Interviewer: The target is a DUF6527 family protein from Gammaproteobacteria.

Target sequence: MADVIRVDGPRASFTCPGCKARHTIMIAPSRPGTPVWTWNGRKDQPTFKPSILVTGTWPITDDEADRIMAGEKIEPEPFRCHSFVTDGRIRFLSDCTHEMAGETVDLVPEARP

Starting nanobody, with both chains numbered straight through from the first residue: QVQLQESGGGLVQAGGSLRLSCAVSGSDSNIVEIDWYRQAPGKQRELVASLYLDGTTEYADSVKGRFTITRDNAKNTVYLQMNSLKPEDTAVYYCHALALDSTRGYSLRAYWGQGTQVTVSS

Predicted complex (target, then binder):
């Protein structure tokens, strides 16, 4: 099995198929007060505990920017990605705001070094 | 809270250079990485470069050797130096930051800038 996470010092990261963005979590102590996820030690079939919650807002699209310039009021769309990573699979909880909410899929190998 | 503002985009001839800036405003020592993404019309957004809190950097294969991500702590600004630009580098470039969310255990907050257009003419 190919590695699907990258580990660099106290950090583990992977490409989230729901967010289409990298998620980075701490798997070893780094600073006081930061949470540390437990990791099963596998890069090809990682398990992290507990769940991973990512919040924020989506970037404004070109269409949305044009509409704002034309005087329309647009609020940035809220973003939520809530998941469990078990044995190299990511299970998205139903409260995710992306198209993979409620789905479980394999993590894909990292294309970067 | 954190806000990101990109600048420095524009029109440049192939082989030329641009430096993009991402000004980080707000006070948040929980940022663990700052990234540049880009999105060309009709294409998926792709990761271009990453700068981690410890100073480690990463680059997409398509830009290695041509792009450099750096940080000026005094100005709280992250830069993307883009050299040897090609028409295929034409895209909107977005700054992205990932922070540990101290108000919720085991959570992260993602921040996006609004983007800056880079156009590379042949």
């Amino acid at each position: 099995m190919a590695d699907v996470i990258r580990v660099d010092g106290p950090r583990a990261s992977f490409t989230c198929p729901g967010c289409k963005a990298r998620h980075t979590i701490m798997i070893a102590p780094s600073r006081p007060g930061t949470p540390v996820w437990t990791w099963n030690g596998r890069k090809d079939q990682p398990t992290f505990k507990p769940s991973i919650l990512v919040t924020g807002t989506w970037p404004i699209t070109d269409d949305e920017a044009d509409r704002i310039m034309a005087g329309e009021k647009i609020e940035p769309e809220p973003f939520r990605c809530h998941s469990f990573v078990t044995d190299g699979r990511i299970r998205f909880l139903s409260d995710c705001t992306h198209e993979m909410a409620g789905e479980t899929v394999d993590l894909v190998p990292e294309a970067r070094p | 809270q954190v806000q990101l503002q990109e600048s420095g985009g524009g029109l440049v001839q192939a082989g030329g250079s641009l430096r993009l800036s991402c000004a980080v405003s707000g006070s948040d020592s929980n940022i663990v990485e700052i990234d540049w993404y880009r999105q060309a019309p009709g294409k998926q957004r792709e990761l271009v470069a990453s700068l981690y809190l410890d100073g480690t950097t990463e680059y997409a294969d398509s830009v290695k050797g041509r792009f450099t991500i750096t940080r000026d702590n005094a100005k709280n600004t992250v830069y993307l130096q883009m050299n040897s630009l090609k028409p295929e580098d034409t895209a909107v470039y977005y700054c992205h930051a990932l922070a540990l969310d101290s108000t919720r255990g085991y959570s992260l907050r993602a921040y996006w800038g609004q983007g800056t257009q880079v156009t590379v003419s042949s």

The structures and the binding calls discussed here are all computed, and no laboratory measurement of affinity backs them.

The first design carries the mutation Y106V, in CDR3. How does it compare with the start?

Designer: It is less likely to bind, by the model, so the starting design remains the best design so far. Tyr106 packs on the target's Pro35, Trp37 and Pro50. Val106 still reaches Pro35 and Trp37 but loses Pro50, and Leu100 nearby gives up its packing on Thr34, although Leu108 picks up Trp37. A likely reason is size: valine is too small to cover the surface that tyrosine covers.

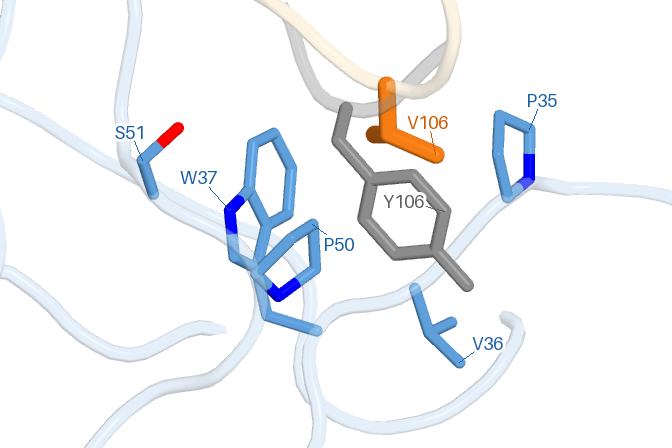
Close-up of Y106V, with the old side chain in gray, the new one in orange and the target's Pro35, Val36, Trp37, Pro50 and Ser51 in blue. These views use one predicted model apiece and draw its polar contacts as dashes; the discussion ignores those that don't recur across predictions.

Interviewer: One position along, still in CDR3, the next design has S107R. What does that do?

Designer: The modelled interaction gets much weaker, and S107R is dropped. Ser107 is a small residue packed against the target's Leu53. With arginine there, the model finds no placement it trusts, so there are no new contacts to read. Presumably a long, charged side chain doesn't suit a spot where a small one sits against a greasy leucine.

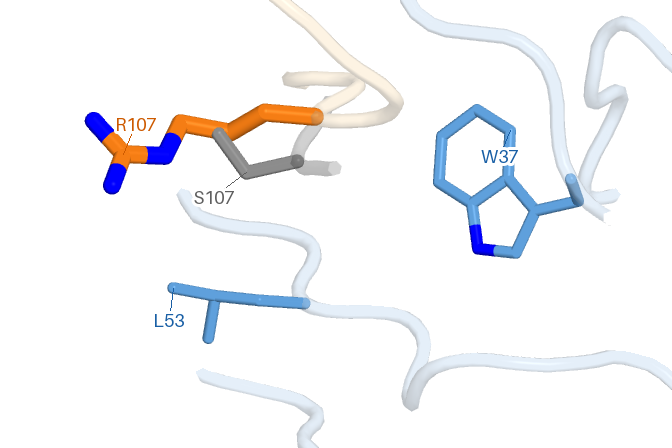
Close-up of S107R, laid onto the earlier design's pose, with the target's Trp37 and Leu53.

Interviewer: Now three mutations together: T56Y in CDR2, with Y106W and S107G in CDR3.

Designer: This design is far less likely to bind, by the model, and the start still leads. Thr56 only grazes the target's Arg6, Asp8 and Arg11, while Tyr106 and Ser107 make the packing already described. The triple mutant has no reliable predicted pose, so its contacts can't explain the drop. Nor can the blame be divided among the three mutations.

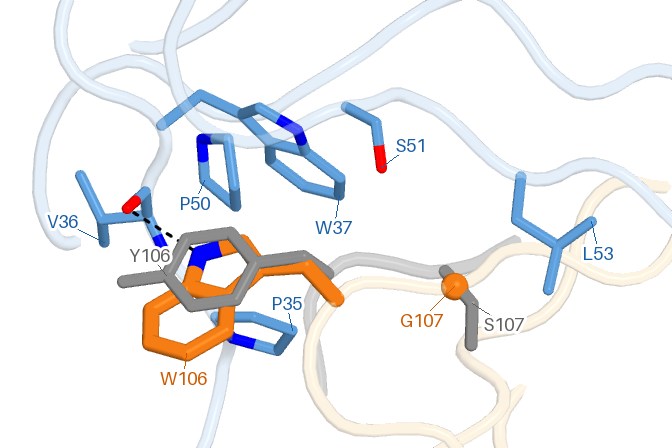
Close-up of Y106W and S107G, with the target's Pro35, Val36, Trp37, Pro50, Ser51 and Leu53.

Interviewer: Another triple: E33D in CDR1, with D101W and L108H in CDR3. Where does it land?

Designer: Far behind the best design so far, with a much weaker modelled interaction, so none of the three is kept. In the start, Glu33 hydrogen-bonds to the target's Thr24, and Asp101 has no lasting contact. Leu108 packs on Val54, and its backbone pairs with the backbones of the target's Leu53 and Thr55. Again the model commits to no pose, so the cause stays open. One suspect is histidine, a more polar side chain than the leucine it replaces beside Val54.

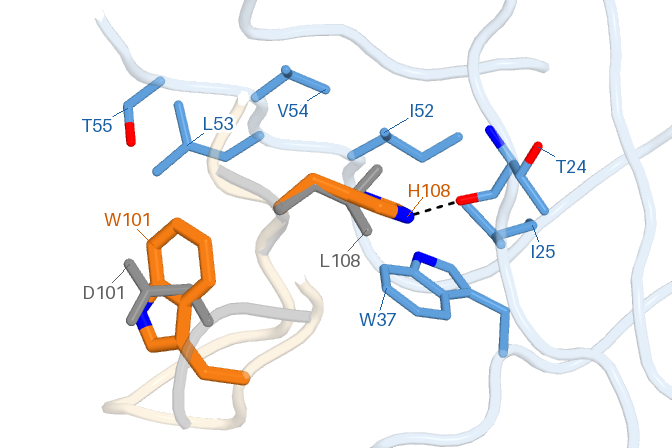
Close-up of L108H and D101W, with the target's Thr24, Ile25, Trp37, Ile52, Leu53, Val54 and Thr55.

Interviewer: Back to a single mutation, S29T in CDR1.

Designer: It makes almost no difference to predicted binding, and the start stays in place. The backbone of Ser29 hydrogen-bonds to the target's Arg31. In the threonine version that bond is gone and only a light touch on Arg31 remains. Since the prediction hardly moves, that one bond probably contributes little.

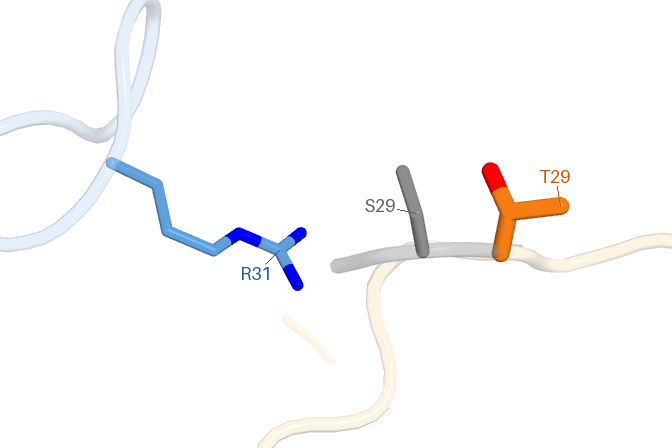
Close-up of S29T, with the target's Arg31.

Interviewer: And S107A, at the CDR3 position where arginine was tried?

Designer: By the model, this design is about as likely to bind as the best design so far, which isn't replaced. Ala107 packs on the target's Leu53 just as Ser107 does. The serine hydroxyl therefore seems dispensable, and being small looks like the property that counts.

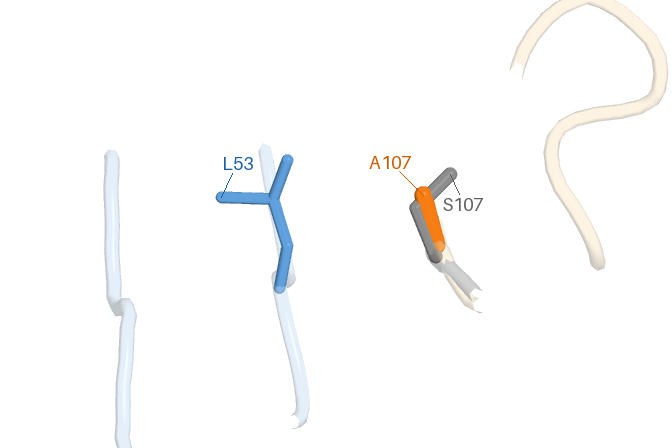
Close-up of S107A, with the target's Leu53.

Interviewer: Y106W appeared earlier in a triple. What does it do alone?

Designer: Alone, it weakens the modelled interaction, so Tyr106 stays. The contacts don't show why: Trp106 keeps Pro35, Trp37 and Pro50 and even adds the target's Val36. Perhaps tryptophan is simply bulkier than this spot prefers. With valine also predicted worse, tyrosine looks close to the right size.

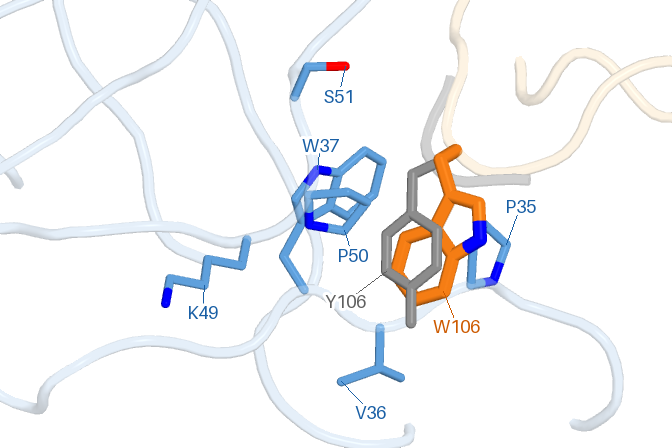
Close-up of Y106W, with the target's Pro35, Val36, Trp37, Lys49, Pro50 and Ser51.

Interviewer: The next design combines D101G, Y106M and R109S, all in CDR3.

Designer: It is less likely to bind, by the model, and all three mutations are left behind. Met106 packs on Pro35, Val36, Trp37 and Pro50, so it covers at least what tyrosine does. Position 101 has no lasting contact before or after, and position 109 only brushes the target's Thr55 either way. Arg104 also moves out of its like-charge closeness to Arg80, which ought to help if anything. The contacts leave the result unexplained, and no single mutation can be blamed.

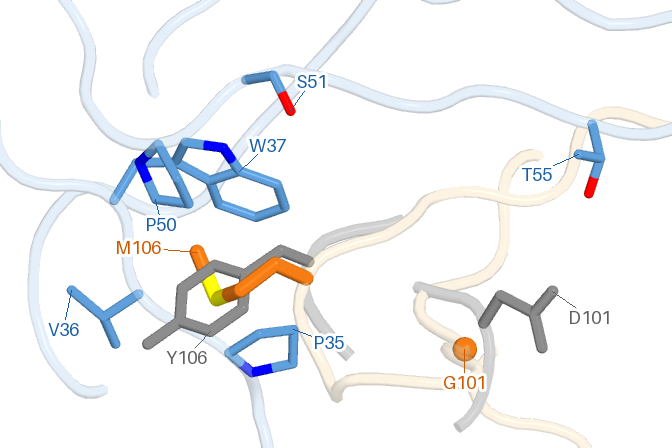
Close-up of Y106M and D101G, with the target's Pro35, Val36, Trp37, Pro50, Ser51 and Thr55.

Interviewer: R109I takes position 109 by itself, swapping a charged side chain for a greasy one.

Designer: This one is more likely to bind, by the model, and it becomes the best design so far. The contacts change little: Arg109 lightly touches the target's Thr55, and Ile109 lightly touches Thr55 and Gly56. An uncharged side chain may simply be more at ease here than a charged one, though such slight contacts can't confirm it.

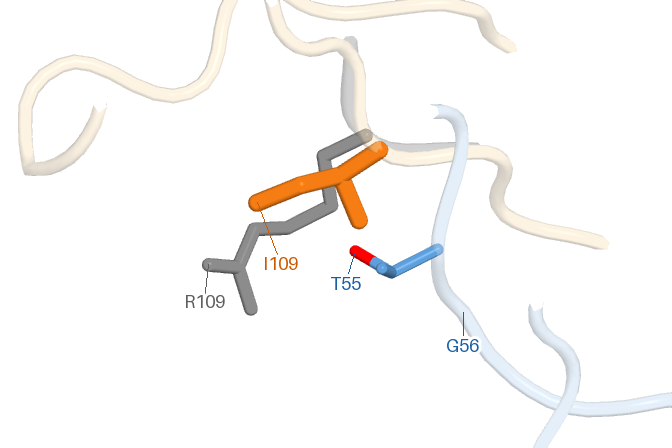
Close-up of R109I, with the target's Thr55 and Gly56.

Interviewer: With Ile109 in place, L53S changes the binder's own residue 53, in CDR2.

Designer: The modelled interaction gets stronger again, so Ser53 joins Ile109 in the best design so far. The binder's Leu53 packs on the target's Arg31, whereas Ser53 hardly meets it. The gain comes with less contact, not more. A plausible reading is that a greasy leucine is a poor partner for a charged arginine, and a small polar residue suits the spot better.

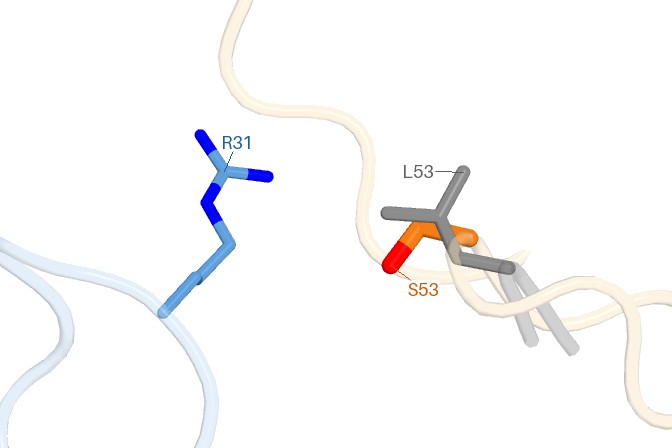
Close-up of L53S, with the target's Arg31.

Interviewer: L108I, in CDR3, trades one greasy side chain for another of the same size.

Designer: Even so, the design is less likely to bind, by the model, and Leu108 is retained. Ile108 keeps the backbone pairing with the target's Leu53 and Thr55 and the packing on Val54, and it adds Ile25 and Trp37. On contacts alone it should do well. Because the two side chains are equally greasy, the difference may lie in shape, as isoleucine branches closer to the backbone.

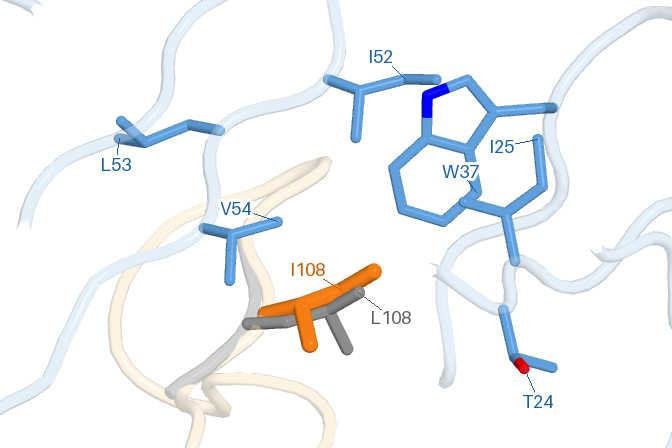
Close-up of L108I, with the target's Thr24, Ile25, Trp37, Ile52, Leu53 and Val54.

Interviewer: Three conservative mutations next: D35E in CDR1, plus L98I and Y106F in CDR3.

Designer: Together they make predicted binding much less likely, and none is carried forward. Glu35 keeps the salt bridge that Asp35 makes with the target's Arg22, and Phe106 keeps tyrosine's packing on Pro35, Trp37 and Pro50. Ile98, however, only skims Thr24, where Leu98 packs. Around Arg22, the salt bridge from Glu33 and the hydrogen bonds from Ser50 and Tyr52 all vanish. Val32 gains packing on Thr24 and Ala110 on Phe79. The loss of polar partners for Arg22 probably matters, but which mutation causes it can't be told.

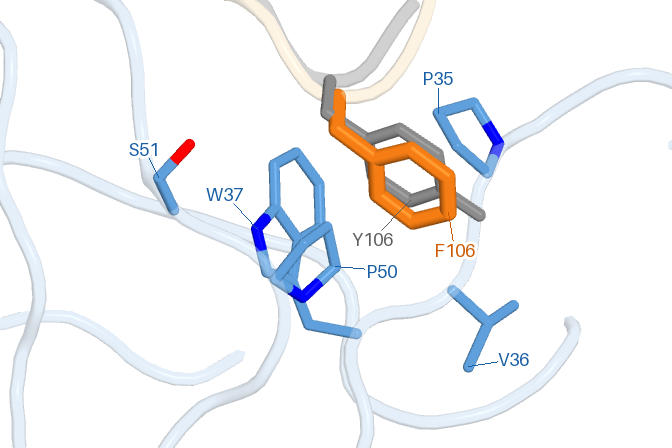
Close-up of Y106F, with the target's Pro35, Val36, Trp37, Pro50 and Ser51.

Interviewer: T56I, in CDR2, is tried alone. Does a greasy residue change anything there?

Designer: Hardly: predicted binding is about level with the best design so far, which stays as it is. Thr56 and Ile56 both make only a glancing contact with the target's Arg11. A side chain at the margin of the interface probably has little influence either way.

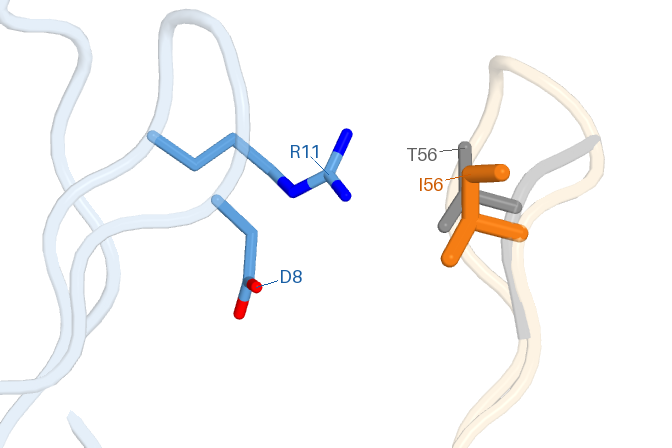
Close-up of T56I, with the target's Asp8 and Arg11.

Interviewer: R104D reverses a charge in CDR3.

Designer: The modelled interaction becomes far weaker, so Arg104 remains. Arg104 packs on the target's Leu53 while sitting near Arg80, a like charge. Aspartate might look like the better neighbor for Arg80, yet Asp104 makes no lasting contact at all. Leu100 gains packing on Trp37 and Tyr106 on Val36, without rescuing the design. The likely lesson is that the long side chain's cover over Leu53 is worth more than relief from the like charge.

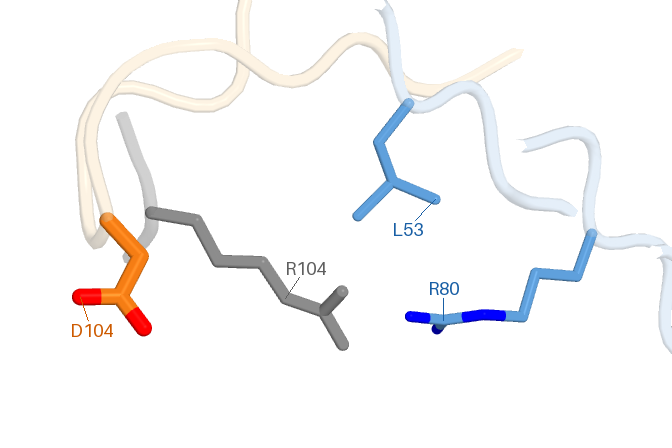
Close-up of R104D, with the target's Leu53 and Arg80.

Interviewer: Next door, T103S trims a CDR3 side chain slightly.

Designer: There is no real change in predicted binding, and Thr103 is kept. Neither threonine nor serine has a lasting contact with the target here, which fits the flat result.

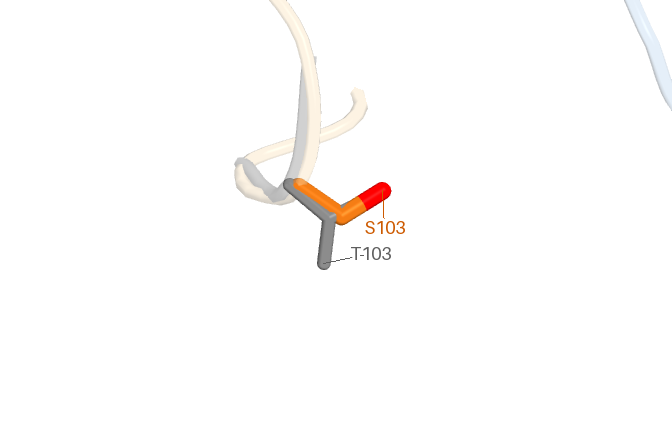
Close-up of T103S, where no target residue is close enough to be drawn.

Interviewer: A110N puts a larger, polar side chain near the end of CDR3.

Designer: By the model that design is less likely to bind, and Ala110 stays. The backbone pairing with the target's Thr55 survives. Asn30 and Ile31 even gain backbone hydrogen bonds to Arg31, while the Arg45 side chain loses its bond to the backbone of Cys19. These shifts don't settle the matter, but asparagine's extra bulk and polarity may be unwelcome where alanine fits.

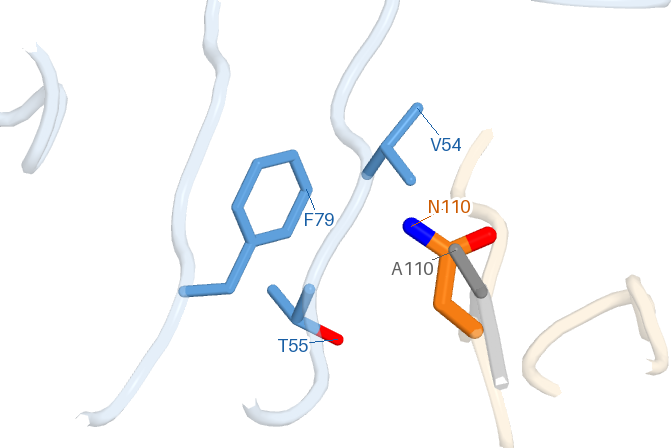
Close-up of A110N, with the target's Val54, Thr55 and Phe79.

Interviewer: Another CDR3 combination: R104S, S107G and L108I.

Designer: It falls far below the best design so far in predicted binding, and all three mutations are discarded. Ser104 loses the packing on the target's Leu53, and Gly107 makes only faint contact with Trp37 and Leu53. Ile108 keeps its backbone pairing and packs on Trp37 and Val54. Tyr106 gains packing on Val36 and a side-chain hydrogen bond to that residue's backbone. Reduced cover over Leu53 is a reasonable suspect, but the three effects can't be separated.

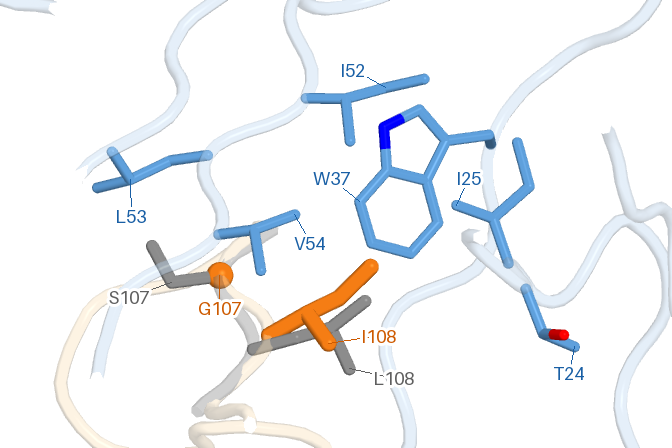
Close-up of L108I and S107G, with the target's Thr24, Ile25, Trp37, Ile52, Leu53 and Val54.

Interviewer: The next design has D28I in CDR1, T56I in CDR2 and L100F in CDR3.

Designer: This design is more likely to bind, by the model, and replaces the best design so far with all three mutations on board. Leu100 packs on the target's Thr34 and Pro35, and Phe100 extends that to Met26 and Trp37. Ile28 has no lasting contact, and Ile56 still only grazes Arg11. Elsewhere, Ile31 gains a backbone hydrogen bond to Arg31, Val32 packs on Thr24 and Ala110 on Phe79. The broad aromatic ring of Phe100 probably helps, but it was never tested alone. T56I was, and it changed almost nothing.

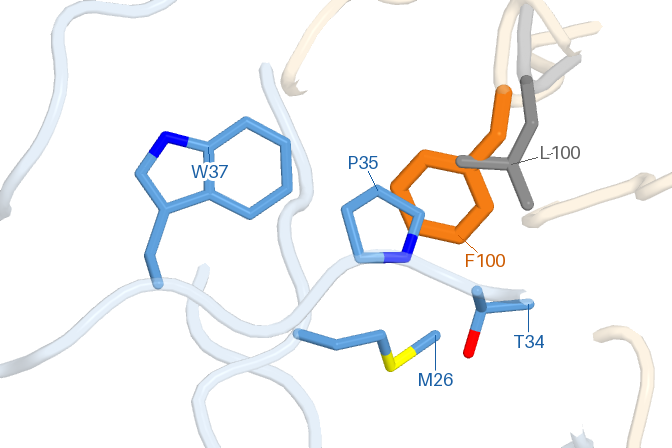
Close-up of L100F, with the target's Met26, Thr34, Pro35 and Trp37.

Interviewer: So which design ends up best overall?

Designer: That last one, which combines D28I, L53S, T56I, L100F and R109I. By the model it is far more likely to bind than the start.

Final design: QVQLQESGGGLVQAGGSLRLSCAVSGSISNIVEIDWYRQAPGKQRELVASLYSDGITEYADSVKGRFTITRDNAKNTVYLQMNSLKPEDTAVYYCHALAFDSTRGYSLIAYWGQGTQVTVSS

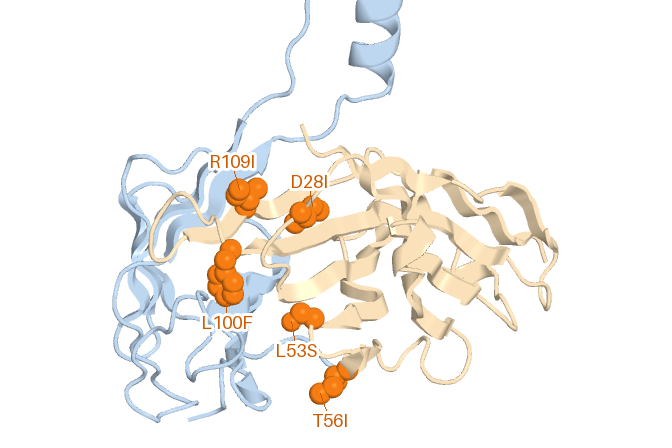
The whole final complex, with the target in pale blue, the binder in pale orange and the side chains that differ from the start as orange spheres.

Interviewer: What does this target want from a binder?

Designer: The predictions favor a CDR3 that lies along the target's Leu53 to Thr55 strand and covers the greasy patch around Pro35 and Trp37. Position 106 should stay tyrosine: valine and tryptophan each do worse alone, and methionine and phenylalanine appear only in combinations that lose. Position 108 favors leucine over isoleucine, while its backbone pairs with the strand. Position 107 needs something small, serine or alanine, and not arginine. Position 104 favors a long arginine over Leu53; aspartate does much worse, and serine appears only in a losing combination. Position 110 favors alanine over asparagine.

At position 100, phenylalanine looks promising across Met26, Thr34, Pro35 and Trp37, with the caveat that it arrived alongside other mutations. Isoleucine is favored over arginine at 109, and serine over leucine at 53, beside the target's Arg31.

The other half of the interface is charge. The target presents Arg6, Arg11 and Arg22, and the final model meets them with Glu33, Asp35, Asp54 and Glu58, helped by Ser50 and Tyr52. Keeping those acids is the cautious choice: 33 and 35 were changed only within combinations that did much worse, and 54 and 58 weren't tested.

Positions 29, 56 and 103 seem forgiving of the small single changes tried there. What the predictions warn against is a long charged residue at 107, a shortened side chain at 104, and judging a mutation by added contacts alone. Trp106 and Ile108 both touch more of the target and are still predicted to bind less well.